# Side-chain swaps in an antibody Fv against a Paracoccus phage head-tail adaptor

The target was a putative SPP1-family phage head-tail adaptor from Paracoccus.

Target sequence: METPTAADLNRIAAFYEPVEDRDDDGMIVQDWILRFTLAAHVLYLRGSEAVMQARLQSKNPAIITIRHSVQARAITSEWRVKVDGRTFEIQEDPRPDQGRRTLAMLAQA

Starting Fv, with heavy (HC) and light (LC) chains each numbered sequentially: VH: EVQLLESGGGLVQPGGSLRLSCAASGFTLSYANMMWVRQAPGKGLEWVSGIMPGRGLDVYADSVKGRFTISRDNSKNTLYLQMNSLRAEDTAVYYCAYFLESMSHGTTIFIWGQGTMVTVSS VL: DIQMTQSPSTLSASVGDRVTITCRASQSEIFDMAWYQQKPGKAPKLLIYKPADDYSGVPSRFSGSGSGTEFTLTISSLQPDDFATYYCQQVDEPYTFGQGTKVEIK

A model of the two together, with the target as the first chain:
Amino acid sequence: METPTAADLNRIAAFYEPVEDRDDDGMIVQDWILRFTLAAHVLYLRGSEAVMQARLQSKNPAIITIRHSVQARAITSEWRVKVDGRTFEIQEDPRPDQGRRTLAMLAQA
Amino acid sequence: EVQLLESGGGLVQPGGSLRLSCAASGFTLSYANMMWVRQAPGKGLEWVSGIMPGRGLDVYADSVKGRFTISRDNSKNTLYLQMNSLRAEDTAVYYCAYFLESMSHGTTIFIWGQGTMVTVSS
Amino acid sequence: DIQMTQSPSTLSASVGDRVTITCRASQSEIFDMAWYQQKPGKAPKLLIYKPADDYSGVPSRFSGSGSGTEFTLTISSLQPDDFATYYCQQVDEPYTFGQGTKVEIK
Repeated sequence: METPTAADLNRIAAFYEPVEDRDDDGMIVQDWILRFTLAAHVLYLRGSEAVMQARLQSKNPAIITIRHSVQARAITSEWRVKVDGRTFEIQEDPRPDQGRRTLAMLAQA
Repeated sequence: EVQLLESGGGLVQPGGSLRLSCAASGFTLSYANMMWVRQAPGKGLEWVSGIMPGRGLDVYADSVKGRFTISRDNSKNTLYLQMNSLRAEDTAVYYCAYFLESMSHGTTIFIWGQGTMVTVSS
Repeated sequence: DIQMTQSPSTLSASVGDRVTITCRASQSEIFDMAWYQQKPGKAPKLLIYKPADDYSGVPSRFSGSGSGTEFTLTISSLQPDDFATYYCQQVDEPYTFGQGTKVEIK
């Protein structure tokens, strides 16, 4: 699946930005704060690549694709995304596709 | 215990300026998603502007771009809306709003202020 | 700006009724929305902002659905506290609200 259309963005993805917080002892801890939700396409990576997955544990790698927008440009590889009842860690900064109409990101739950 | 208090509204002539303030208490402004929403008398809600903490991303409705500026002062825990070149259609109650959802705590906080009235009239 | 059209503008219902409010976008590529409740003389309150699964403080009788150009808010069993005006808001491109739906007691 190479070029998601608008009809293909049929999932709701919630995007969380990392922030630094402090616990009761004053130690720096990390939290993720919801910034926005966007319609998304989720392509789960298939089993023929599962041999490479053997080095990774039984995680759910996916390509998450969203519309290119001002909000979407804020997303980096340090962010997390909730979609399909899973929390994905974004593995690399999102990249523009298809004449810059969409952004795609590799993520792993 | 979490509160937002808007101030700075009033009567102003077309072409004039006002600065609205939204003082926050009971939470740290730098974590929150903050926005301004207005409601003209007897009308519905209109989103005006928003700012995301830690990034400085300012977003504006088309109706106010170039005339309004959103900002915050973390040392005063206060969000501002500078309104220039005011027009009669800017007459509204202006609310500030705060949204926070933390992944670690799993709780959602969404608070509106009480609003401040801005009247633009000759 | 993307225009959001709510229907109906006014809805009369009784306690216990199932209520559905619809928002339609002027363009076909709106994928996210928020829903707000406002009572007279009060500031609005956010009801739905995806993901709704972990949303605390909002009664389970409120649910949102839809995609593309049409989105709905459903109140599964209307309670006395639910008589209010409801607004949708698109959050995909500089955000716009629907014009509101007033839910009145029948």

All structures and binding effects described here were computed, not measured.

## HC L57->V and LC E29->V

HC L57 grazed target V70, while LC E29 lay against target A6 and formed a salt bridge with target R67. Computed binding went down relative to the starting design, which remained the reference. The mutant could not be placed reliably. Valine cannot pair with arginine, so loss of the salt bridge was a plausible cause.

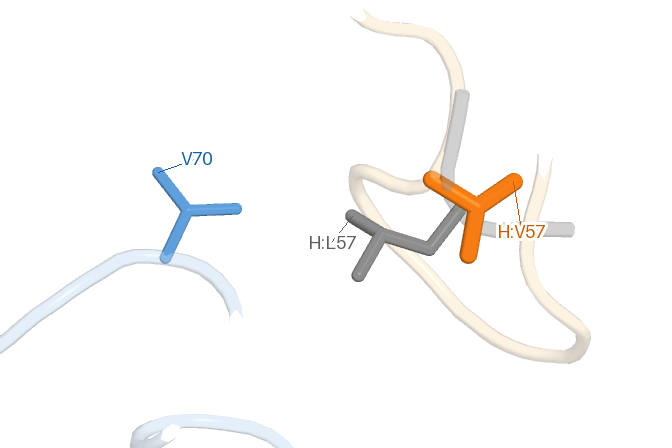
HC L57->V near target V70, overlaid on the earlier pose, with the old side chain gray, the new one orange and target residues blue. Dashes in these pictures mark polar contacts in a single prediction; the text counts only contacts that most of the models share.

## HC Y31->P and HC S102->G

HC Y31 hydrogen-bonded to the backbone of target E20 and, through its own backbone, to target R35. HC S102 hydrogen-bonded to target D31. The predicted effect was strongly negative, and no dependable pose emerged. Proline restricts the backbone and glycine loosens it, so either could have disturbed a binding loop.

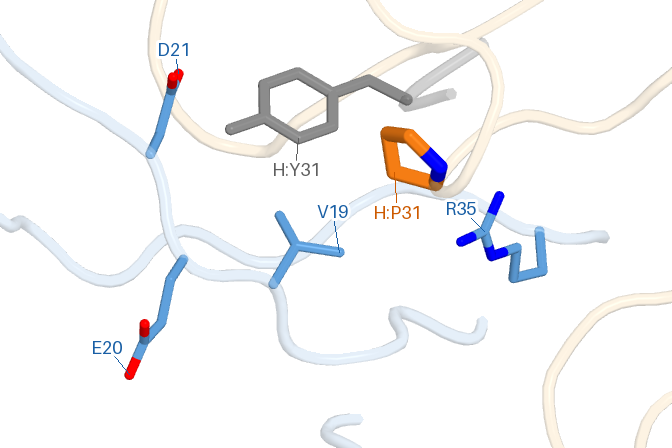
HC Y31->P with target V19, E20, D21 and R35.

## HC M52->Y and HC M103->Y

HC M52 rested on target R35 and F36. HC M103 lay among target Y16, W32, R80, K82 and T87, pairing its backbone with that of W32. Computed binding fell sharply, leaving the binding mode uncertain. Rigid rings may have fitted poorly where flexible methionines had been.

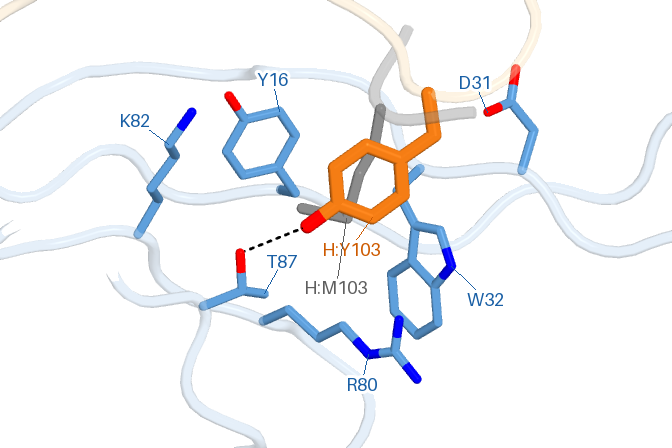
HC M103->Y with target Y16, D31, W32, R80, K82 and T87.

## HC H105->S and LC D32->N

HC H105 brushed target D21 and D31, and LC D32 sat against target T37. This mutant was superior by the score and became the reference. HC S105 made no lasting contact, whereas LC N32 kept the packing and added a hydrogen bond to the T37 backbone. An amide can donate a hydrogen bond where a carboxylate cannot, which may have helped, although the two swaps were not separated.

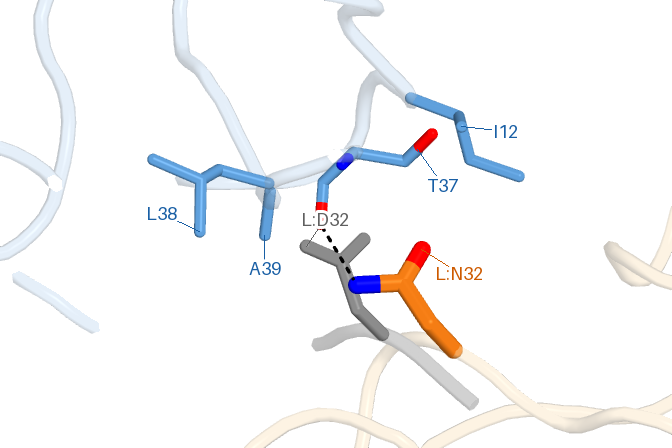
LC D32->N with target I12, T37, L38 and A39.

## HC G54->E, HC M103->F and LC K50->F

HC G54 lightly touched target E17, R35, A74 and W79, and LC K50 skimmed target A14 and T37. HC M103 occupied its site around target Y16 and W32. The swaps were expected to reduce affinity and were dropped. HC F103 preserved the methionine's packing and backbone pairing, LC F50 had no stable partner, and HC E54 grazed only target E17. An acid beside E17 may have been unfavorable, even though HC R55 gained a salt bridge there.

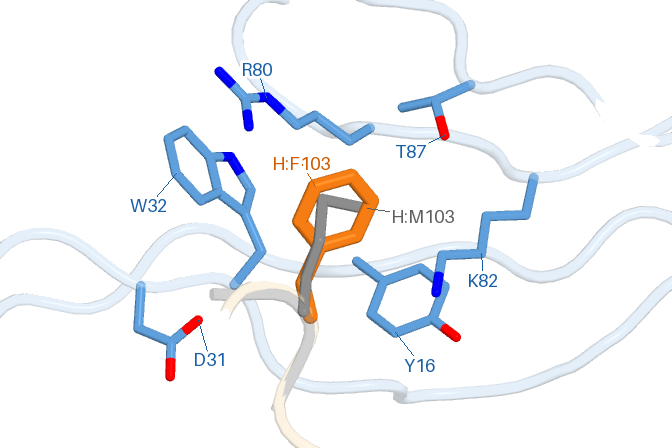
HC M103->F with target Y16, D31, W32, R80, K82 and T87.

## HC Y31->M, HC S102->A and HC S104->D

Besides bonding to target E20 and R35, HC Y31 now packed against target V19 and D21. Both serines hydrogen-bonded to target D31. The mutant was far inferior by the score and had no trustworthy pose. Methionine lacked the tyrosine's polar group, and HC D104 would have brought negative charge toward target D31; either might have contributed.

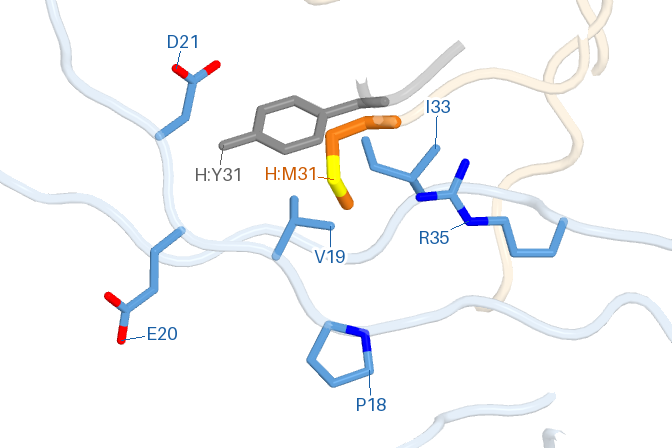
HC Y31->M, overlaid on the earlier pose, with target V19, E20, D21 and R35.

## HC N33->S and HC S104->A

HC N33 hydrogen-bonded to the backbone of target L34, and HC S104 held target D31 through both side chain and backbone. Computed binding scarcely moved, so the reference stood. HC S33 only brushed target R35, while HC A104 retained the packing and backbone bond to D31. The two lost bonds seemed dispensable, or were offset by new ones from HC Y31 to target D21 and from LC D92 to target Q71.

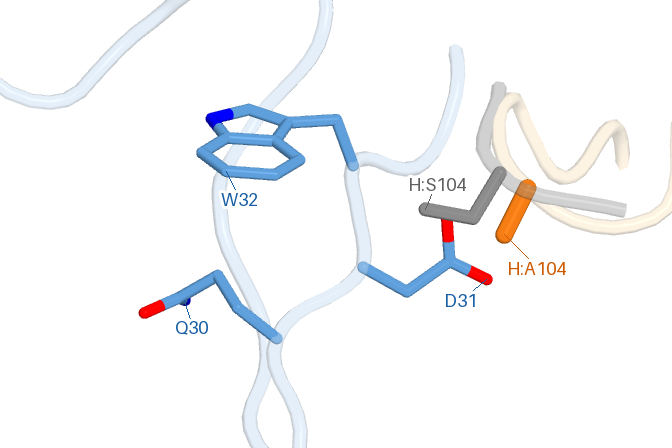
HC S104->A with target Q30, D31 and W32.

## HC M52->E and LC N32->E

In the reference, HC M52 leaned on target Q71, and LC N32 packed against target T37 and bonded to its backbone. These swaps were expected to reduce affinity greatly. With no reliable pose, the cause remained open, but both put charge into neutral contacts, and LC E32 gave up the amide donor.

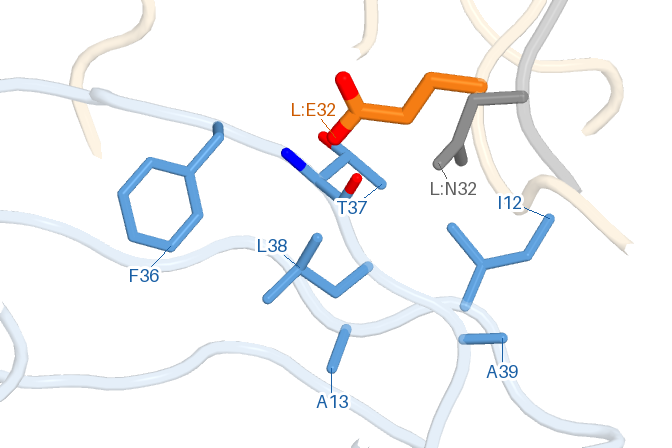
LC N32->E, overlaid on the earlier pose, with target I12, F36, T37, L38 and A39.

## HC Y31->H and LC D92->Y

HC Y31 contacted target V19, E20, D21 and R35, whereas LC D92 hardly reached target Q71. The predicted effect was positive, and both swaps were carried forward. HC H31 kept both hydrogen bonds and the V19 packing, suggesting that a smaller polar ring could serve there. LC Y92 settled against target L38 and A39, while LC F31 lost its hold on A39. The added aromatic packing offered one explanation for the gain.

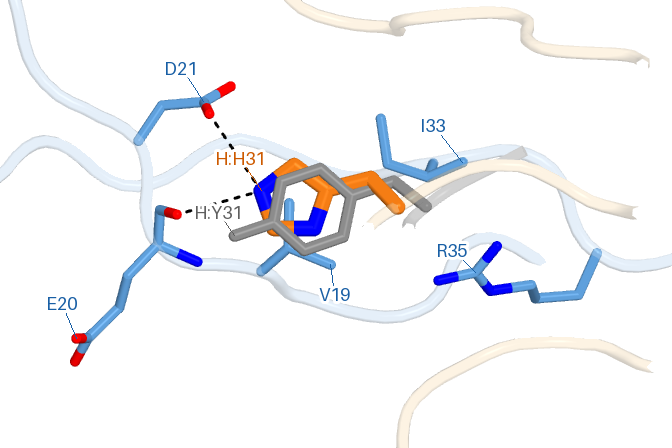
HC Y31->H with target V19, E20, D21, I33 and R35.

## HC S102->A, HC S104->H and LC Y92->F

Both serines bonded to target D31, and LC Y92 covered target L38 and A39. The predicted effect was neutral, and the reference was retained. HC A102 lost its bond, but HC S105 began bonding to D31. HC H104 kept the backbone bond, added packing on target W32 and hydrogen-bonded to target R80, while LC F92 still met L38. Gains and losses may have cancelled.

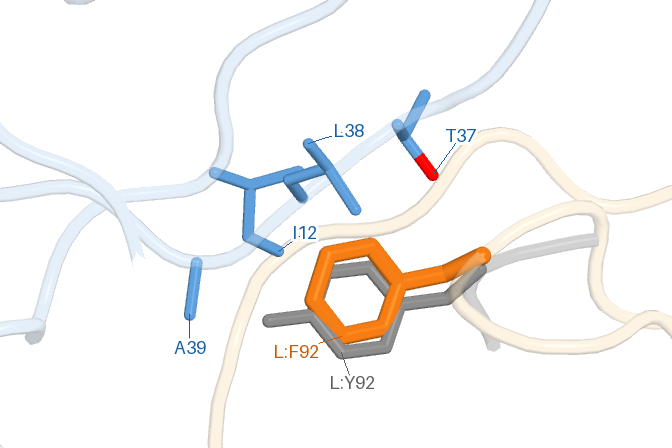
LC Y92->F with target I12, T37, L38 and A39, the old binder overlaid on the new pose.

## HC S104->I, LC I30->L and LC V91->T

HC S104 bonded to and packed against target D31, LC I30 rested on target N10 and I12, and LC V91 grazed target T37. Computed binding went up, making this mutant the reference. HC I104 kept the backbone bond and reached target W32, LC L30 added target R11, and LC T91 just touched target Q71. LC E29 also packed against target R67. Broader packing probably outweighed the loss of both serine side-chain bonds to D31, though no single swap could be credited.

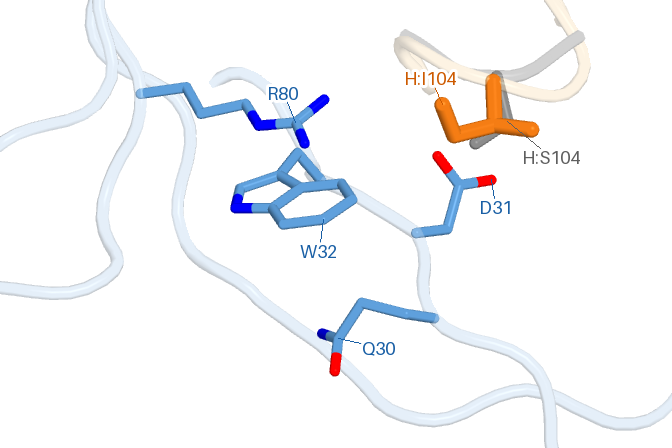
HC S104->I with target Q30, D31, W32 and R80.

## HC M52->I and LC Y92->W

HC M52 now lay on target F36, while LC Y92 packed against target L38 and R67 and hydrogen-bonded to R67. The mutant was level with the reference by the score and was not kept. HC I52 only skimmed target Q71. LC W92 spread across target L38, R67 and S69, with a bond from its backbone to Q71, again suggesting that the site accepted different aromatic rings.

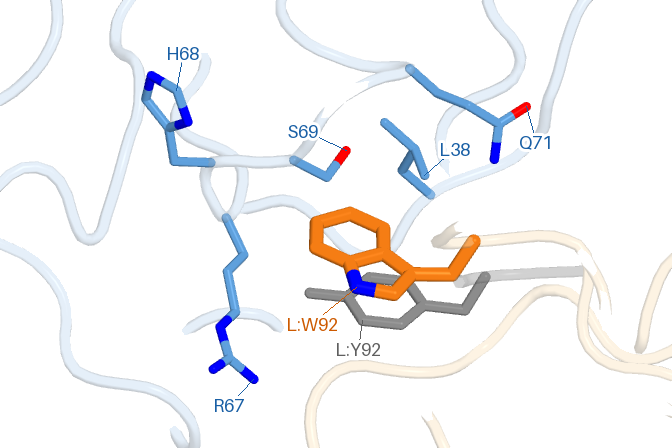
LC Y92->W with target L38, R67, S69 and Q71.

## HC N33->P, HC I104->H and LC L30->V

HC N33 hydrogen-bonded to target L34 and R35, HC I104 packed against target D31 and W32, and LC L30 spanned target N10 to I12. Computed binding dropped steeply. HC P33 made neither bond, HC H104 lacked the W32 contact, and LC V30 had no consistent partner. Nearby, HC H31 lost its V19 packing and R35 bond. Since serine at HC 33 and histidine at HC 104 had been tolerated, loop distortion by proline was a reasonable suspicion.

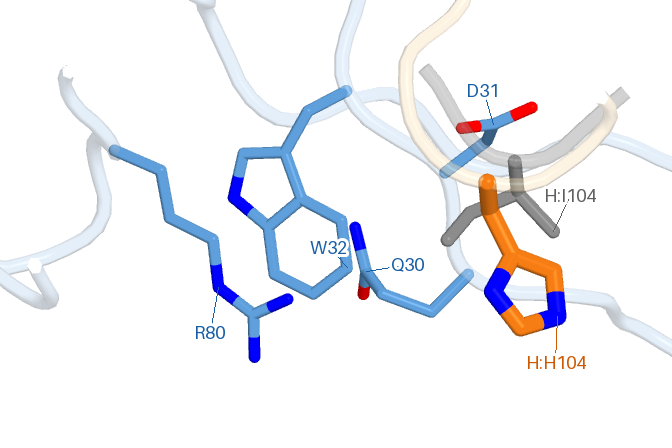
HC I104->H with target Q30, D31, W32 and R80.

## HC P53->D and HC L100->V

HC P53 lightly contacted target E17 and R35, and HC L100 packed against target I33. Little change in affinity was expected, and neither swap was retained. HC D53 sat near the like charge of target E17, HC V100 withdrew almost entirely from I33, and LC Y95 lost its bond to target Q71. Apart from a new bond between the HC G54 backbone and E17, the contacts did little to explain this tolerance.

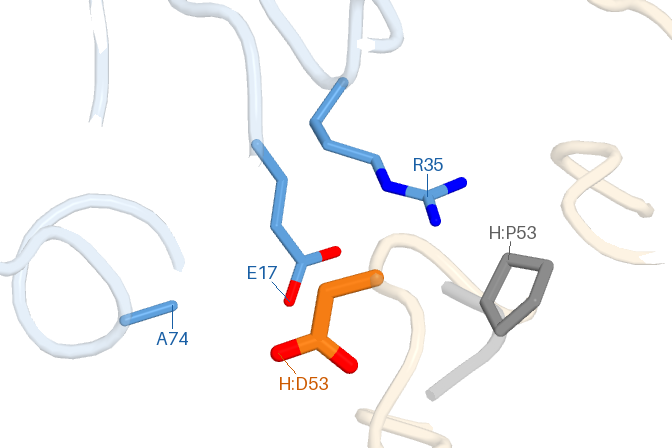
HC P53->D with target E17, R35 and A74, the old binder overlaid on the new pose.

## LC N32->H and LC Y92->D

LC N32 sat against target T37, and LC Y92 engaged target L38 and R67. The predicted effect was negative, so the reference held. LC H32 shifted to target L34, and LC D92 formed backbone bonds with T37. Meanwhile, LC E29 lost its salt bridge to R67 and LC Y95 its bond to target Q71. The new bonds apparently could not replace these contacts and the aromatic packing.

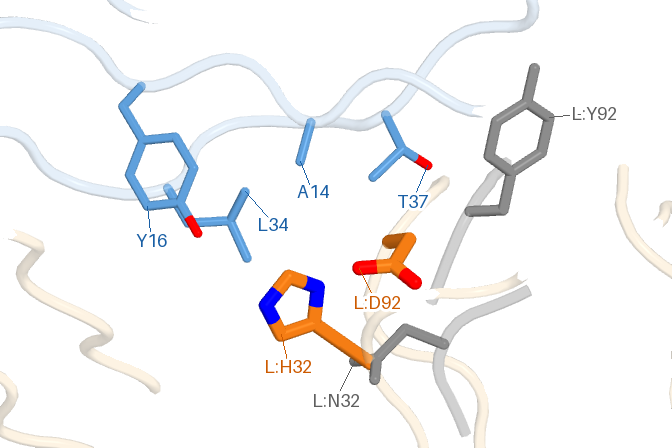
LC Y92->D and LC N32->H with target A14, Y16, L34 and T37, the old binder overlaid on the new pose.

## HC S30->D and LC L30->P

HC S30 had no regular partner, while LC L30 lay along target N10, R11 and I12. Computed binding stayed about the same, as did the choice of reference. HC D30 remained unengaged, and LC P30 packed against target N10 and A39, perhaps making up for the leucine's contacts.

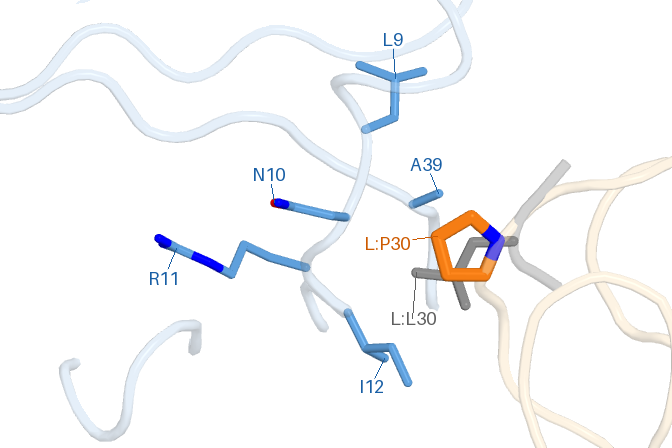
LC L30->P with target L9, N10, R11, I12 and A39.

## HC L57->Y and LC L30->S

HC L57 packed against target V70 and A74, and LC L30 against target N10 to I12. The predicted effect was negligible, and the mutant was set aside. HC Y57 retained both partners, while LC S30 touched target L9 instead. Leucine therefore seemed inessential at either position.

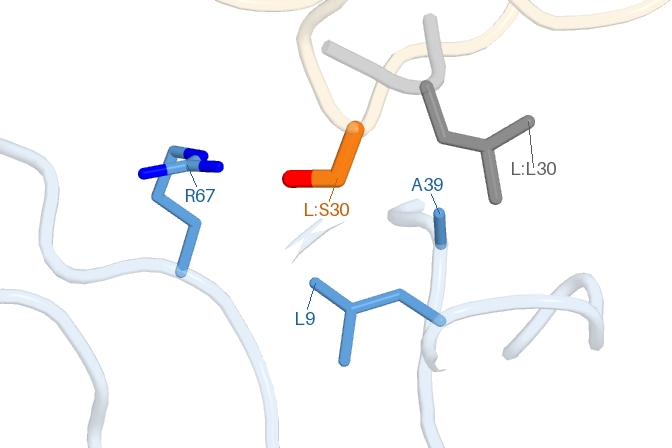
LC L30->S with target L9, A39 and R67, the old binder overlaid on the new pose.

## The final design and the target's preferences

The best design carried HC Y31->H, S104->I and H105->S with LC I30->L, D32->N, V91->T and D92->Y. It was far superior to the start by the score, with moderate confidence in its predicted interface.

Final sequence: VH: EVQLLESGGGLVQPGGSLRLSCAASGFTLSHANMMWVRQAPGKGLEWVSGIMPGRGLDVYADSVKGRFTISRDNSKNTLYLQMNSLRAEDTAVYYCAYFLESMISGTTIFIWGQGTMVTVSS VL: DIQMTQSPSTLSASVGDRVTITCRASQSELFNMAWYQQKPGKAPKLLIYKPADDYSGVPSRFSGSGSGTEFTLTISSLQPDDFATYYCQQTYEPYTFGQGTKVEIK

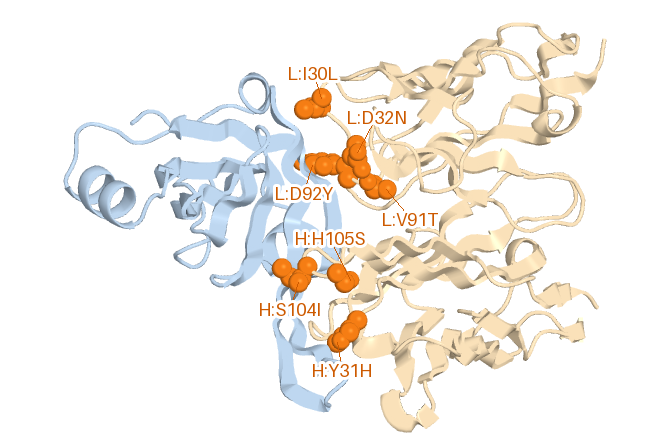
The whole final complex, with the target pale blue, the binder pale orange and side chains that differ from the start as orange spheres.

The predictions favored a binder anchored along the target strand from D31 to L38. HC E101 and M103 paired their backbones with target L34 and W32, and HC F99 and L100 packed against target L34 and I33. Methionine remained the preferred residue at HC 103, with isoleucine a good neighbor at HC 104. A polar ring at HC 31 bridged target E20 and R35, supported by HC N33, while HC R55 paired with target E17. HC 52 suited an aliphatic side chain, and HC 57 a large hydrophobic one against target V70 and A74.

On the light chain, the predictions favored a neutral amide at LC 32 beside target T37, an aromatic ring at LC 92 against target L38, and retention of LC E29 and Y95 for target R67 and Q71. LC 30 accepted varied side chains.

The predictions argued against proline at HC 31 or 33, methionine at HC 31, aromatic rings at HC 52 or 103, and acids at HC 52, 54 or 104 and LC 32 or 92. Because every mutant combined swaps, each of these cautions remained an inference.